Shaping a nanobody against pyrroline-5-carboxylate reductase

The target is a mitochondrial-like pyrroline-5-carboxylate reductase 1 from the fish group Clupeocephala, possibly just one domain of it. The site is a largely helical surface, with neighbouring strand and loop residues, that mixes hydrophobic and acidic side chains.

Target sequence: MSVGFIGAGQLTHALVKGFSAAGVIATQRITASSPDTDLPTVSGLRKMGVNLTTSNKEVVNKSDVLFLAVKPHIIPFVLDEIGPDIEDRHLIVSCAAGVTISSIEKVSLESSESRL

Starting nanobody: QVQLVESGGGVVQTGDSLMLSCTVSGHTSGVSVMGWFRQTPRKQREFVAAINRKSGFAIYGNSVKGRFTVSRDNAKNMVYLRMNSLKPEDTAVYFCAVVVRRPGSDGSEVLEMYWGQGTQVTVSS

Modelled complex:
């Protein structure tokens, strides 16, 4: 299971730190995207072992579980960009405050995205 | 360029279902994503759901996943939100939104987001 984050801000930091501390996933199996991978907050993810990229499409291609860790108004633009790259294996999680390790494990085991 | 008109809002009771509709008119050929946001007076606009027009792939906000379904009818240029198991916390103004791709002056693509005027949904306890 590979995990991807669209967005590399404070929410991504908190989730990665929690996943690592709980032993849910190795940080080397995590990829995160940001427009600027040299920012201090983004560099902190690199020091934790997270793969960084400026490409949202790369995050999608490398990941089975995708976290949309962007402000809500950006989500439709992300969906426009990555929609063609989404496959049946992908589980998409829109991030809000309060996403927990148990919530992610439950979503991974019980949820399927429907296509219409 | 595009106009968005929501309908279907109203007052319902906890546990009820409701379906919102949004008609997209005008220059609709570039519409790539259609979706729904909601807002209460003291909070920022919250993402509810969106659907990629071409693929039909849908994304949901965490608070509504499993209860709400977004769908579209490309022939009628409509997007829908079916809301089941409504709770008082779902009380909000619901806004239809679309992403439109258009060519820029330099040949690049420009993305623009358009909003409807909103429709009130009130869920009584």

All structures and binding changes here are computed, and none is measured. Residues are numbered sequentially along each chain, not by an antibody scheme.

At the start, all three of the nanobody's binding loops (CDR1, CDR2 and CDR3) and part of its framework meet the target, mostly between target Pro72 and Asp80. Each round makes one change to the reference, meaning the best design so far.

1. Q: What does Phe57→Met do in CDR2? A: It brings a large predicted loss, so Phe57 stays. The ring lies against target Leu79, Ile86 and Ile92, whereas the methionine variant cannot be placed reliably on the target. Methionine is also hydrophobic, but its slender, flexible chain may fill this patch less securely.

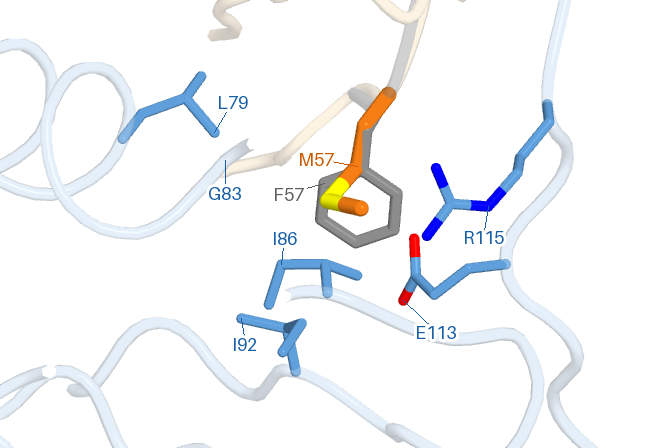
Phe57→Met is laid onto the earlier pose, with the old side chain gray, the new one orange and target residues, including Leu79, Ile86 and Ile92, blue. The close-ups each come from a single predicted structure, whose polar contacts are dashed; some don't hold up in repeat predictions, and the text doesn't count them.

2. Q: How does Ser55→Thr fare in the same loop? A: This is a predicted gain, and Thr55 enters the reference. Serine only grazes target Gly83, while threonine brushes both Gly83 and Pro84, and the nanobody shifts its position. The added methyl group may suit the nonpolar proline ring, though such light contact leaves the cause uncertain.

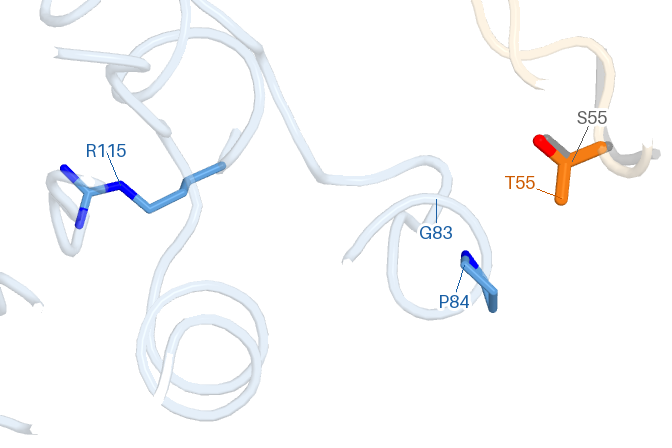
Ser55→Thr is shown with target Gly83, Pro84 and Arg115.

3. Q: What happens with Thr55→Gly? A: A large predicted loss follows, and Thr55 is kept. Glycine removes the side chain that brushes target Gly83 and Pro84, and no dependable bound arrangement emerges. Since those contacts are faint, extra backbone freedom in CDR2 may be the greater cost.

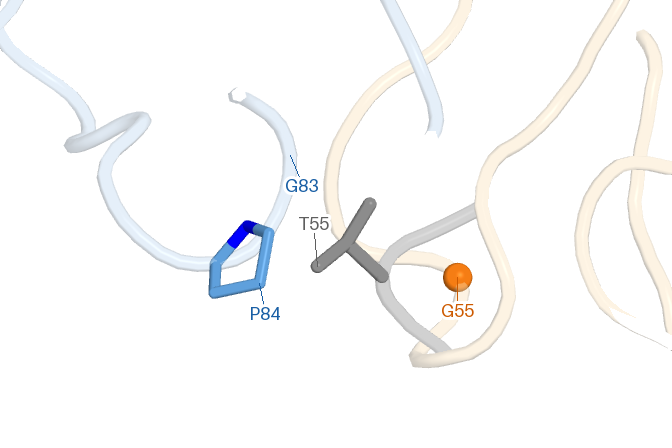
Thr55→Gly appears beside target Gly83 and Pro84.

4. Q: What comes of Asn52→Phe in CDR2? A: The result is a large predicted loss, leaving the reference as it is. Asparagine rests on target Leu79 and hydrogen-bonds to its backbone. With phenylalanine, the nanobody's placement becomes uncertain, perhaps because the bulky ring needs more room and cannot offer that bond.

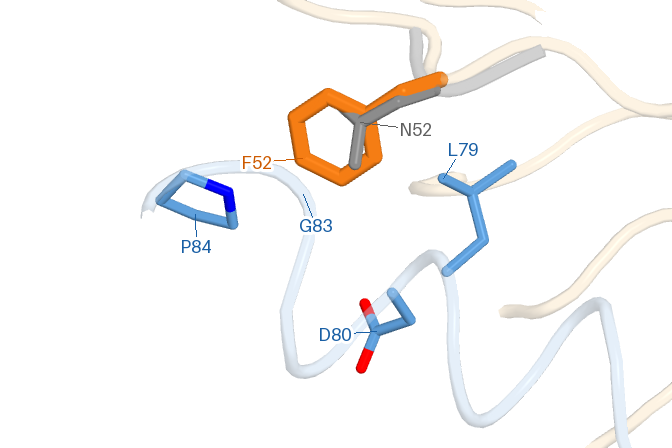
Asn52→Phe is overlaid on the earlier pose with target Leu79, Asp80, Gly83 and Pro84.

5. Q: And Asn52→Asp? A: This too gives a large predicted loss and is dropped. No convincing complex is found, although the shape hardly changes. Aspartate lacks the amide that can donate a hydrogen bond to the backbone of target Leu79, and it puts negative charge near target Asp80. Either could be responsible.

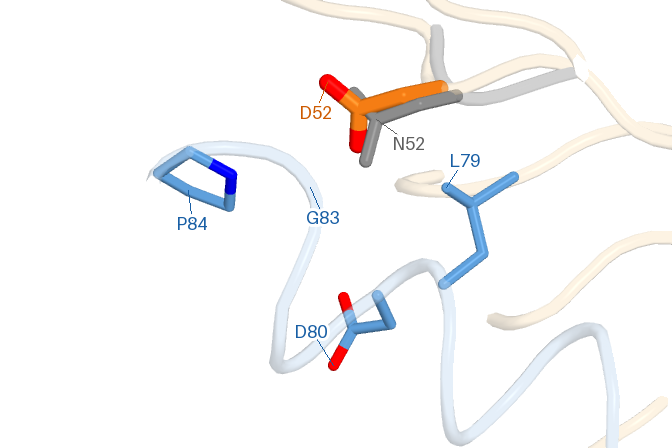
Asn52→Asp is drawn with target Leu79, Asp80, Gly83 and Pro84.

6. Q: What is the effect of Arg101→Tyr in CDR3? A: The predicted loss is large, so Arg101 remains. Arginine forms a salt bridge with target Asp80 and a hydrogen bond to its backbone, while the tyrosine variant has no trustworthy placement. A neutral ring cannot replace the charge pairing, which probably helps hold CDR3 on the helix.

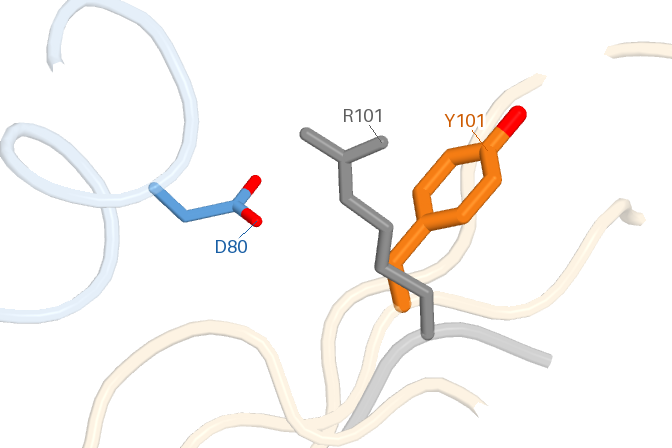
Arg101→Tyr is laid onto the earlier pose next to target Asp80.

7. Q: Where does Leu111→Pro in CDR3 lead? A: To a predicted gain, and Pro111 joins Thr55 in the reference. Leucine contacts target Phe77 and Asp80. Proline keeps only Phe77, but nanobody Val99 and Arg101 now settle against Asp80. Its compact ring restricts the backbone, which may shape the loop so that those residues sit closer.

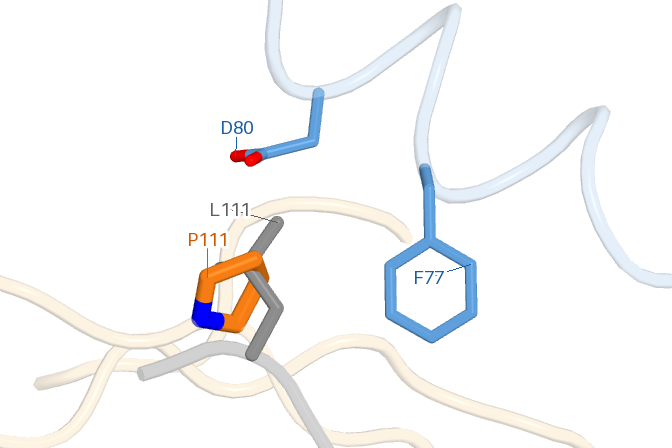
Leu111→Pro is shown with target Phe77 and Asp80.

8. Q: How does Asn52→His compare in CDR2? A: It yields a predicted gain, and His52 is carried forward. The hydrogen bond to the backbone of target Leu79 goes, but histidine still leans on that residue and also reaches target Gly83 and Pro84. That bond is evidently dispensable here, perhaps because a small polar ring compensates by covering more of the helix.

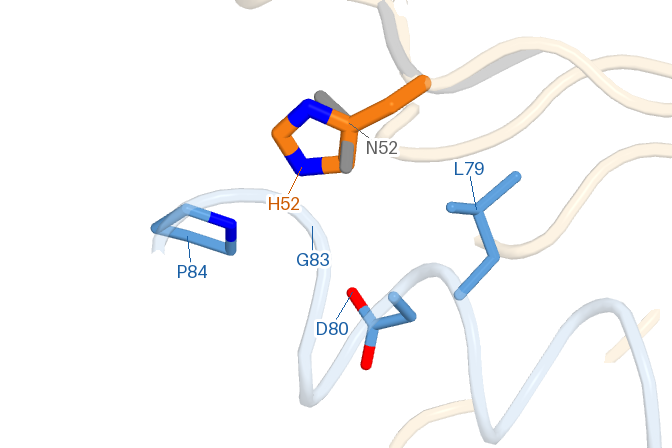
Asn52→His appears with target Leu79, Asp80, Gly83 and Pro84.

9. Q: What does Ser32→Asp do in CDR1? A: It causes a large predicted loss, and Ser32 stays. Serine hydrogen-bonds to target Asp80, whereas the aspartate variant finds no well-defined position. Repulsion is a likely reason, since the new carboxylate would face target Asp80, with Glu81 nearby.

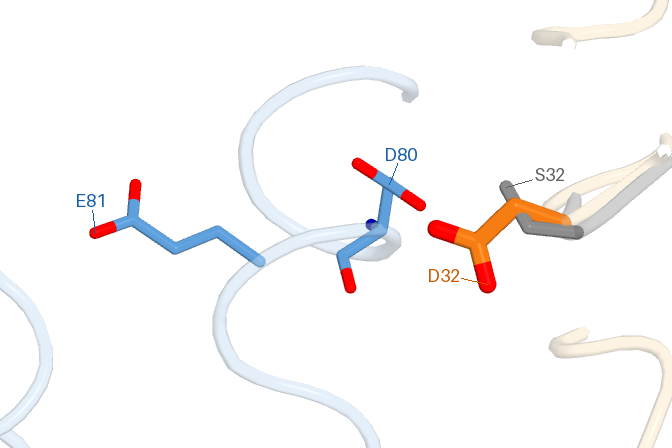
Ser32→Asp is overlaid on the earlier pose beside target Asp80 and Glu81.

10. Q: What about Ser32→Trp? A: Again there is a large predicted loss, and the reference holds. The hydrogen bond to target Asp80 gives way to a glancing touch, and nanobody Arg101 loses its close packing with that residue. Tryptophan adds no charge, so this spot seems to need a small hydrogen-bonding group as well as freedom from repulsion.

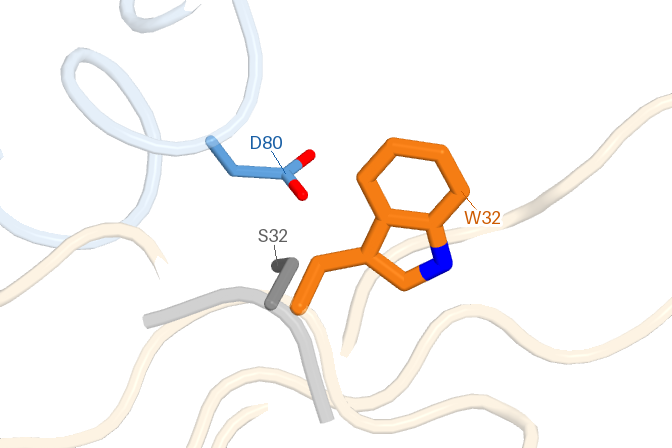
Ser32→Trp is drawn next to target Asp80.

11. Q: How does Arg101→Phe turn out in CDR3? A: As a large predicted loss, so arginine is retained. In the reference, Arg101 lies against target Asp80 and forms a salt bridge with it. Phenylalanine, like tyrosine, leaves the binding arrangement unresolved. Both rings are sizeable but uncharged, which suggests that bulk cannot stand in for positive charge.

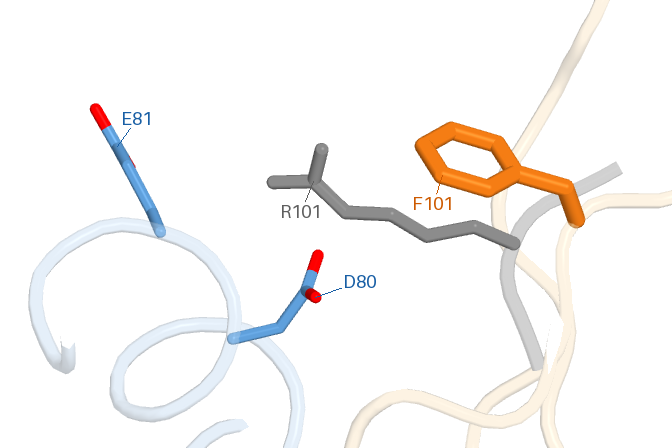
Arg101→Phe is shown with target Asp80 and Glu81.

12. Q: What follows from Val99→Pro in the nanobody's CDR3? A: A predicted loss, and valine stays. Valine touches target Pro76, Phe77 and Asp80, while proline misses Asp80. The nanobody also moves, losing the packing of its Ile59 on target Ile92 and its Arg101 on Asp80. Proline's backbone constraint may distort the loop here, with effects that spread to CDR2.

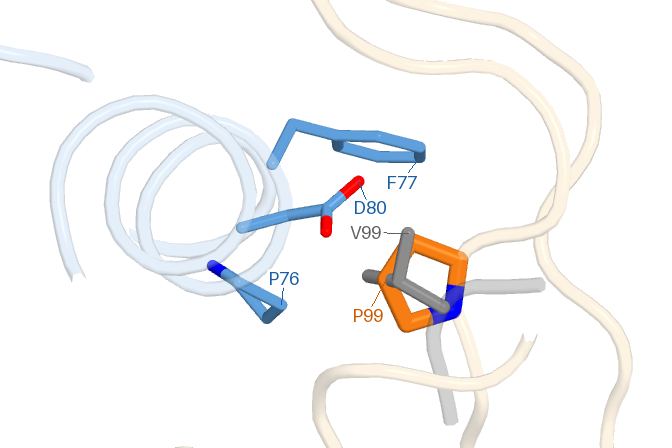
Val99→Pro appears beside target Pro76, Phe77 and Asp80.

13. Q: What happens with Phe57→Leu in CDR2? A: Predicted binding is about level, and the reference keeps Phe57. The ring now contacts target Ile86 and Ile92. Leucine meets both and adds target Leu79 and Leu116, to no clear benefit. An aromatic ring thus seems optional. Leucine's branched shape may fit better than methionine's, though the two are tried on different references.

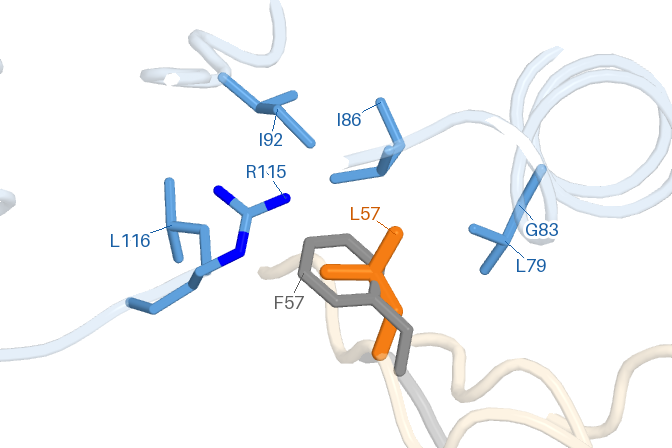
Phe57→Leu is drawn with target residues including Leu79, Ile86, Ile92 and Leu116.

14. Q: How does Ala58→Arg fare, one step along CDR2? A: The prediction is essentially unchanged, so Ala58 remains. Neither side chain makes a lasting contact with the target, although nanobody Ile59 picks up target Ile75. The position probably accepts a long, charged residue because its side chain lies outside the contact surface.

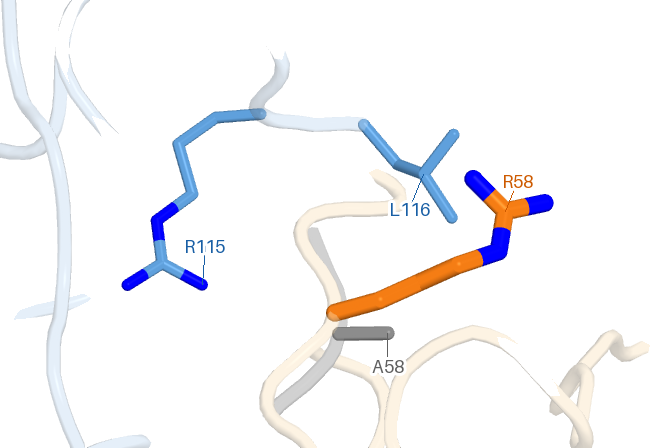
Ala58→Arg is shown with target Arg115 and Leu116.

15. Q: What is the effect of His52→Phe? A: It produces a large predicted loss, and His52 is kept. Phenylalanine retains target Leu79 and Gly83 but trades Pro84 for Ile86. Elsewhere, nanobody Phe47 swaps target Pro72 for Ser94, and nanobody Ile59 leaves target Leu68. Together with round 4, this suggests that the larger, nonpolar ring disturbs the wider fit.

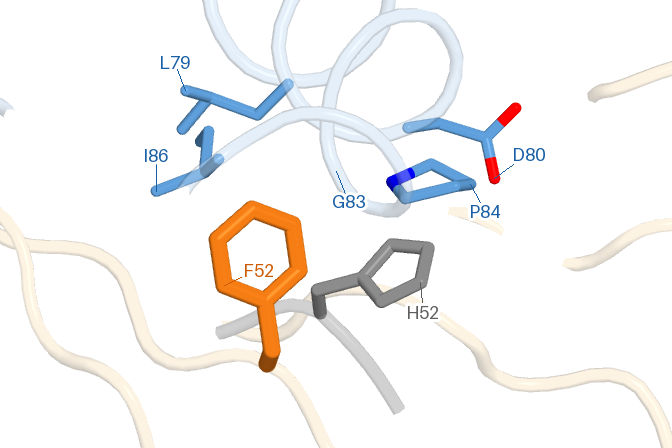
His52→Phe appears with target Leu79, Asp80, Gly83, Pro84 and Ile86.

16. Q: What comes of Gly56→Trp in CDR2? A: The outcome is a predicted loss, so glycine stays. Neither residue consistently touches the target, yet nanobody Arg101 loses its packing against target Asp80. Direct contacts at this position do not explain the result. Glycine may allow a loop turn that tryptophan adopts less easily.

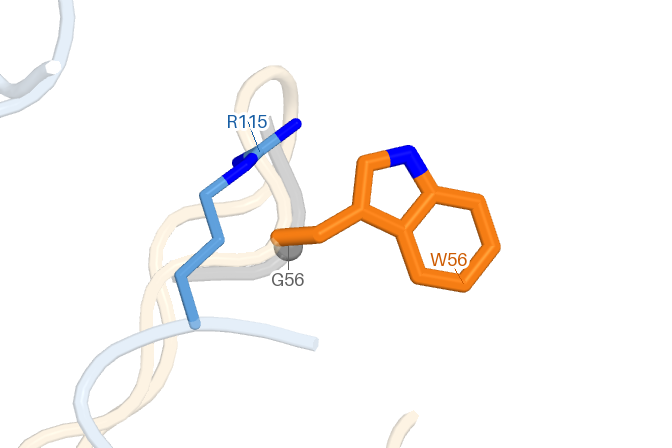
Gly56→Trp is drawn with target Arg115.

17. Q: What does Pro111→Met do in CDR3? A: It gives a predicted loss, and Pro111 remains. Both residues rest on target Phe77, so the contacts offer no explanation. Proline is favored over both leucine and methionine, which fits the idea that its value lies in shaping the loop.

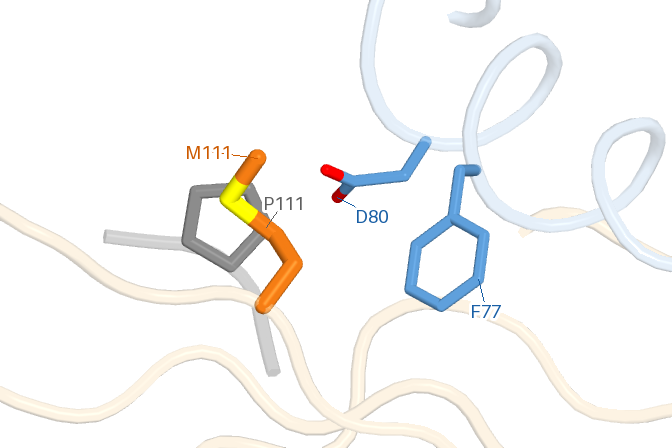
Pro111→Met is shown beside target Phe77 and Asp80.

The best design overall carries Asn52→His/Ser55→Thr/Leu111→Pro. It shows a large predicted gain over the start, with moderate confidence in the modelled interface.

Final nanobody: QVQLVESGGGVVQTGDSLMLSCTVSGHTSGVSVMGWFRQTPRKQREFVAAIHRKTGFAIYGNSVKGRFTVSRDNAKNMVYLRMNSLKPEDTAVYFCAVVVRRPGSDGSEVPEMYWGQGTQVTVSS

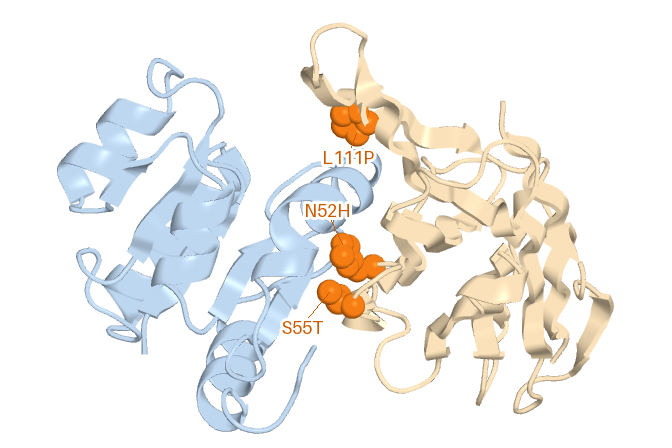
The whole final complex has the target in pale blue, the nanobody in pale orange and the changed side chains His52, Thr55 and Pro111 as orange spheres.

What does this target want from a binder? The predictions favor suitable partners for target Asp80: a small hydrogen-bonding serine at nanobody position 32 and a positively charged arginine at 101.

Around them they favor a broad hydrophobic surface. In CDR3, valine at 99 covers target Pro76 and Phe77, and a compact proline at 111 meets Phe77. In CDR2, phenylalanine or leucine at 57 suits target Ile86 and Ile92, while histidine at 52 and threonine at 55 suit Gly83 and Pro84. Nanobody Val33, Phe37, Phe47, Ile59 and Met113 complete the modelled packing, and its Asn62 hydrogen-bonds to the backbone of target Ser94 and Ala97, though no round tests these positions.

The predictions disfavor aspartate at nanobody positions 32 and 52, near the acidic helix, and aromatic replacements for Arg101. They also argue against the bulk of tryptophan at 32 or 56 and phenylalanine at 52, and against methionine at 57 or 111. Changes in backbone freedom need judging site by site: glycine at 55 and proline at 99 bring predicted losses, while proline at 111 brings a predicted gain.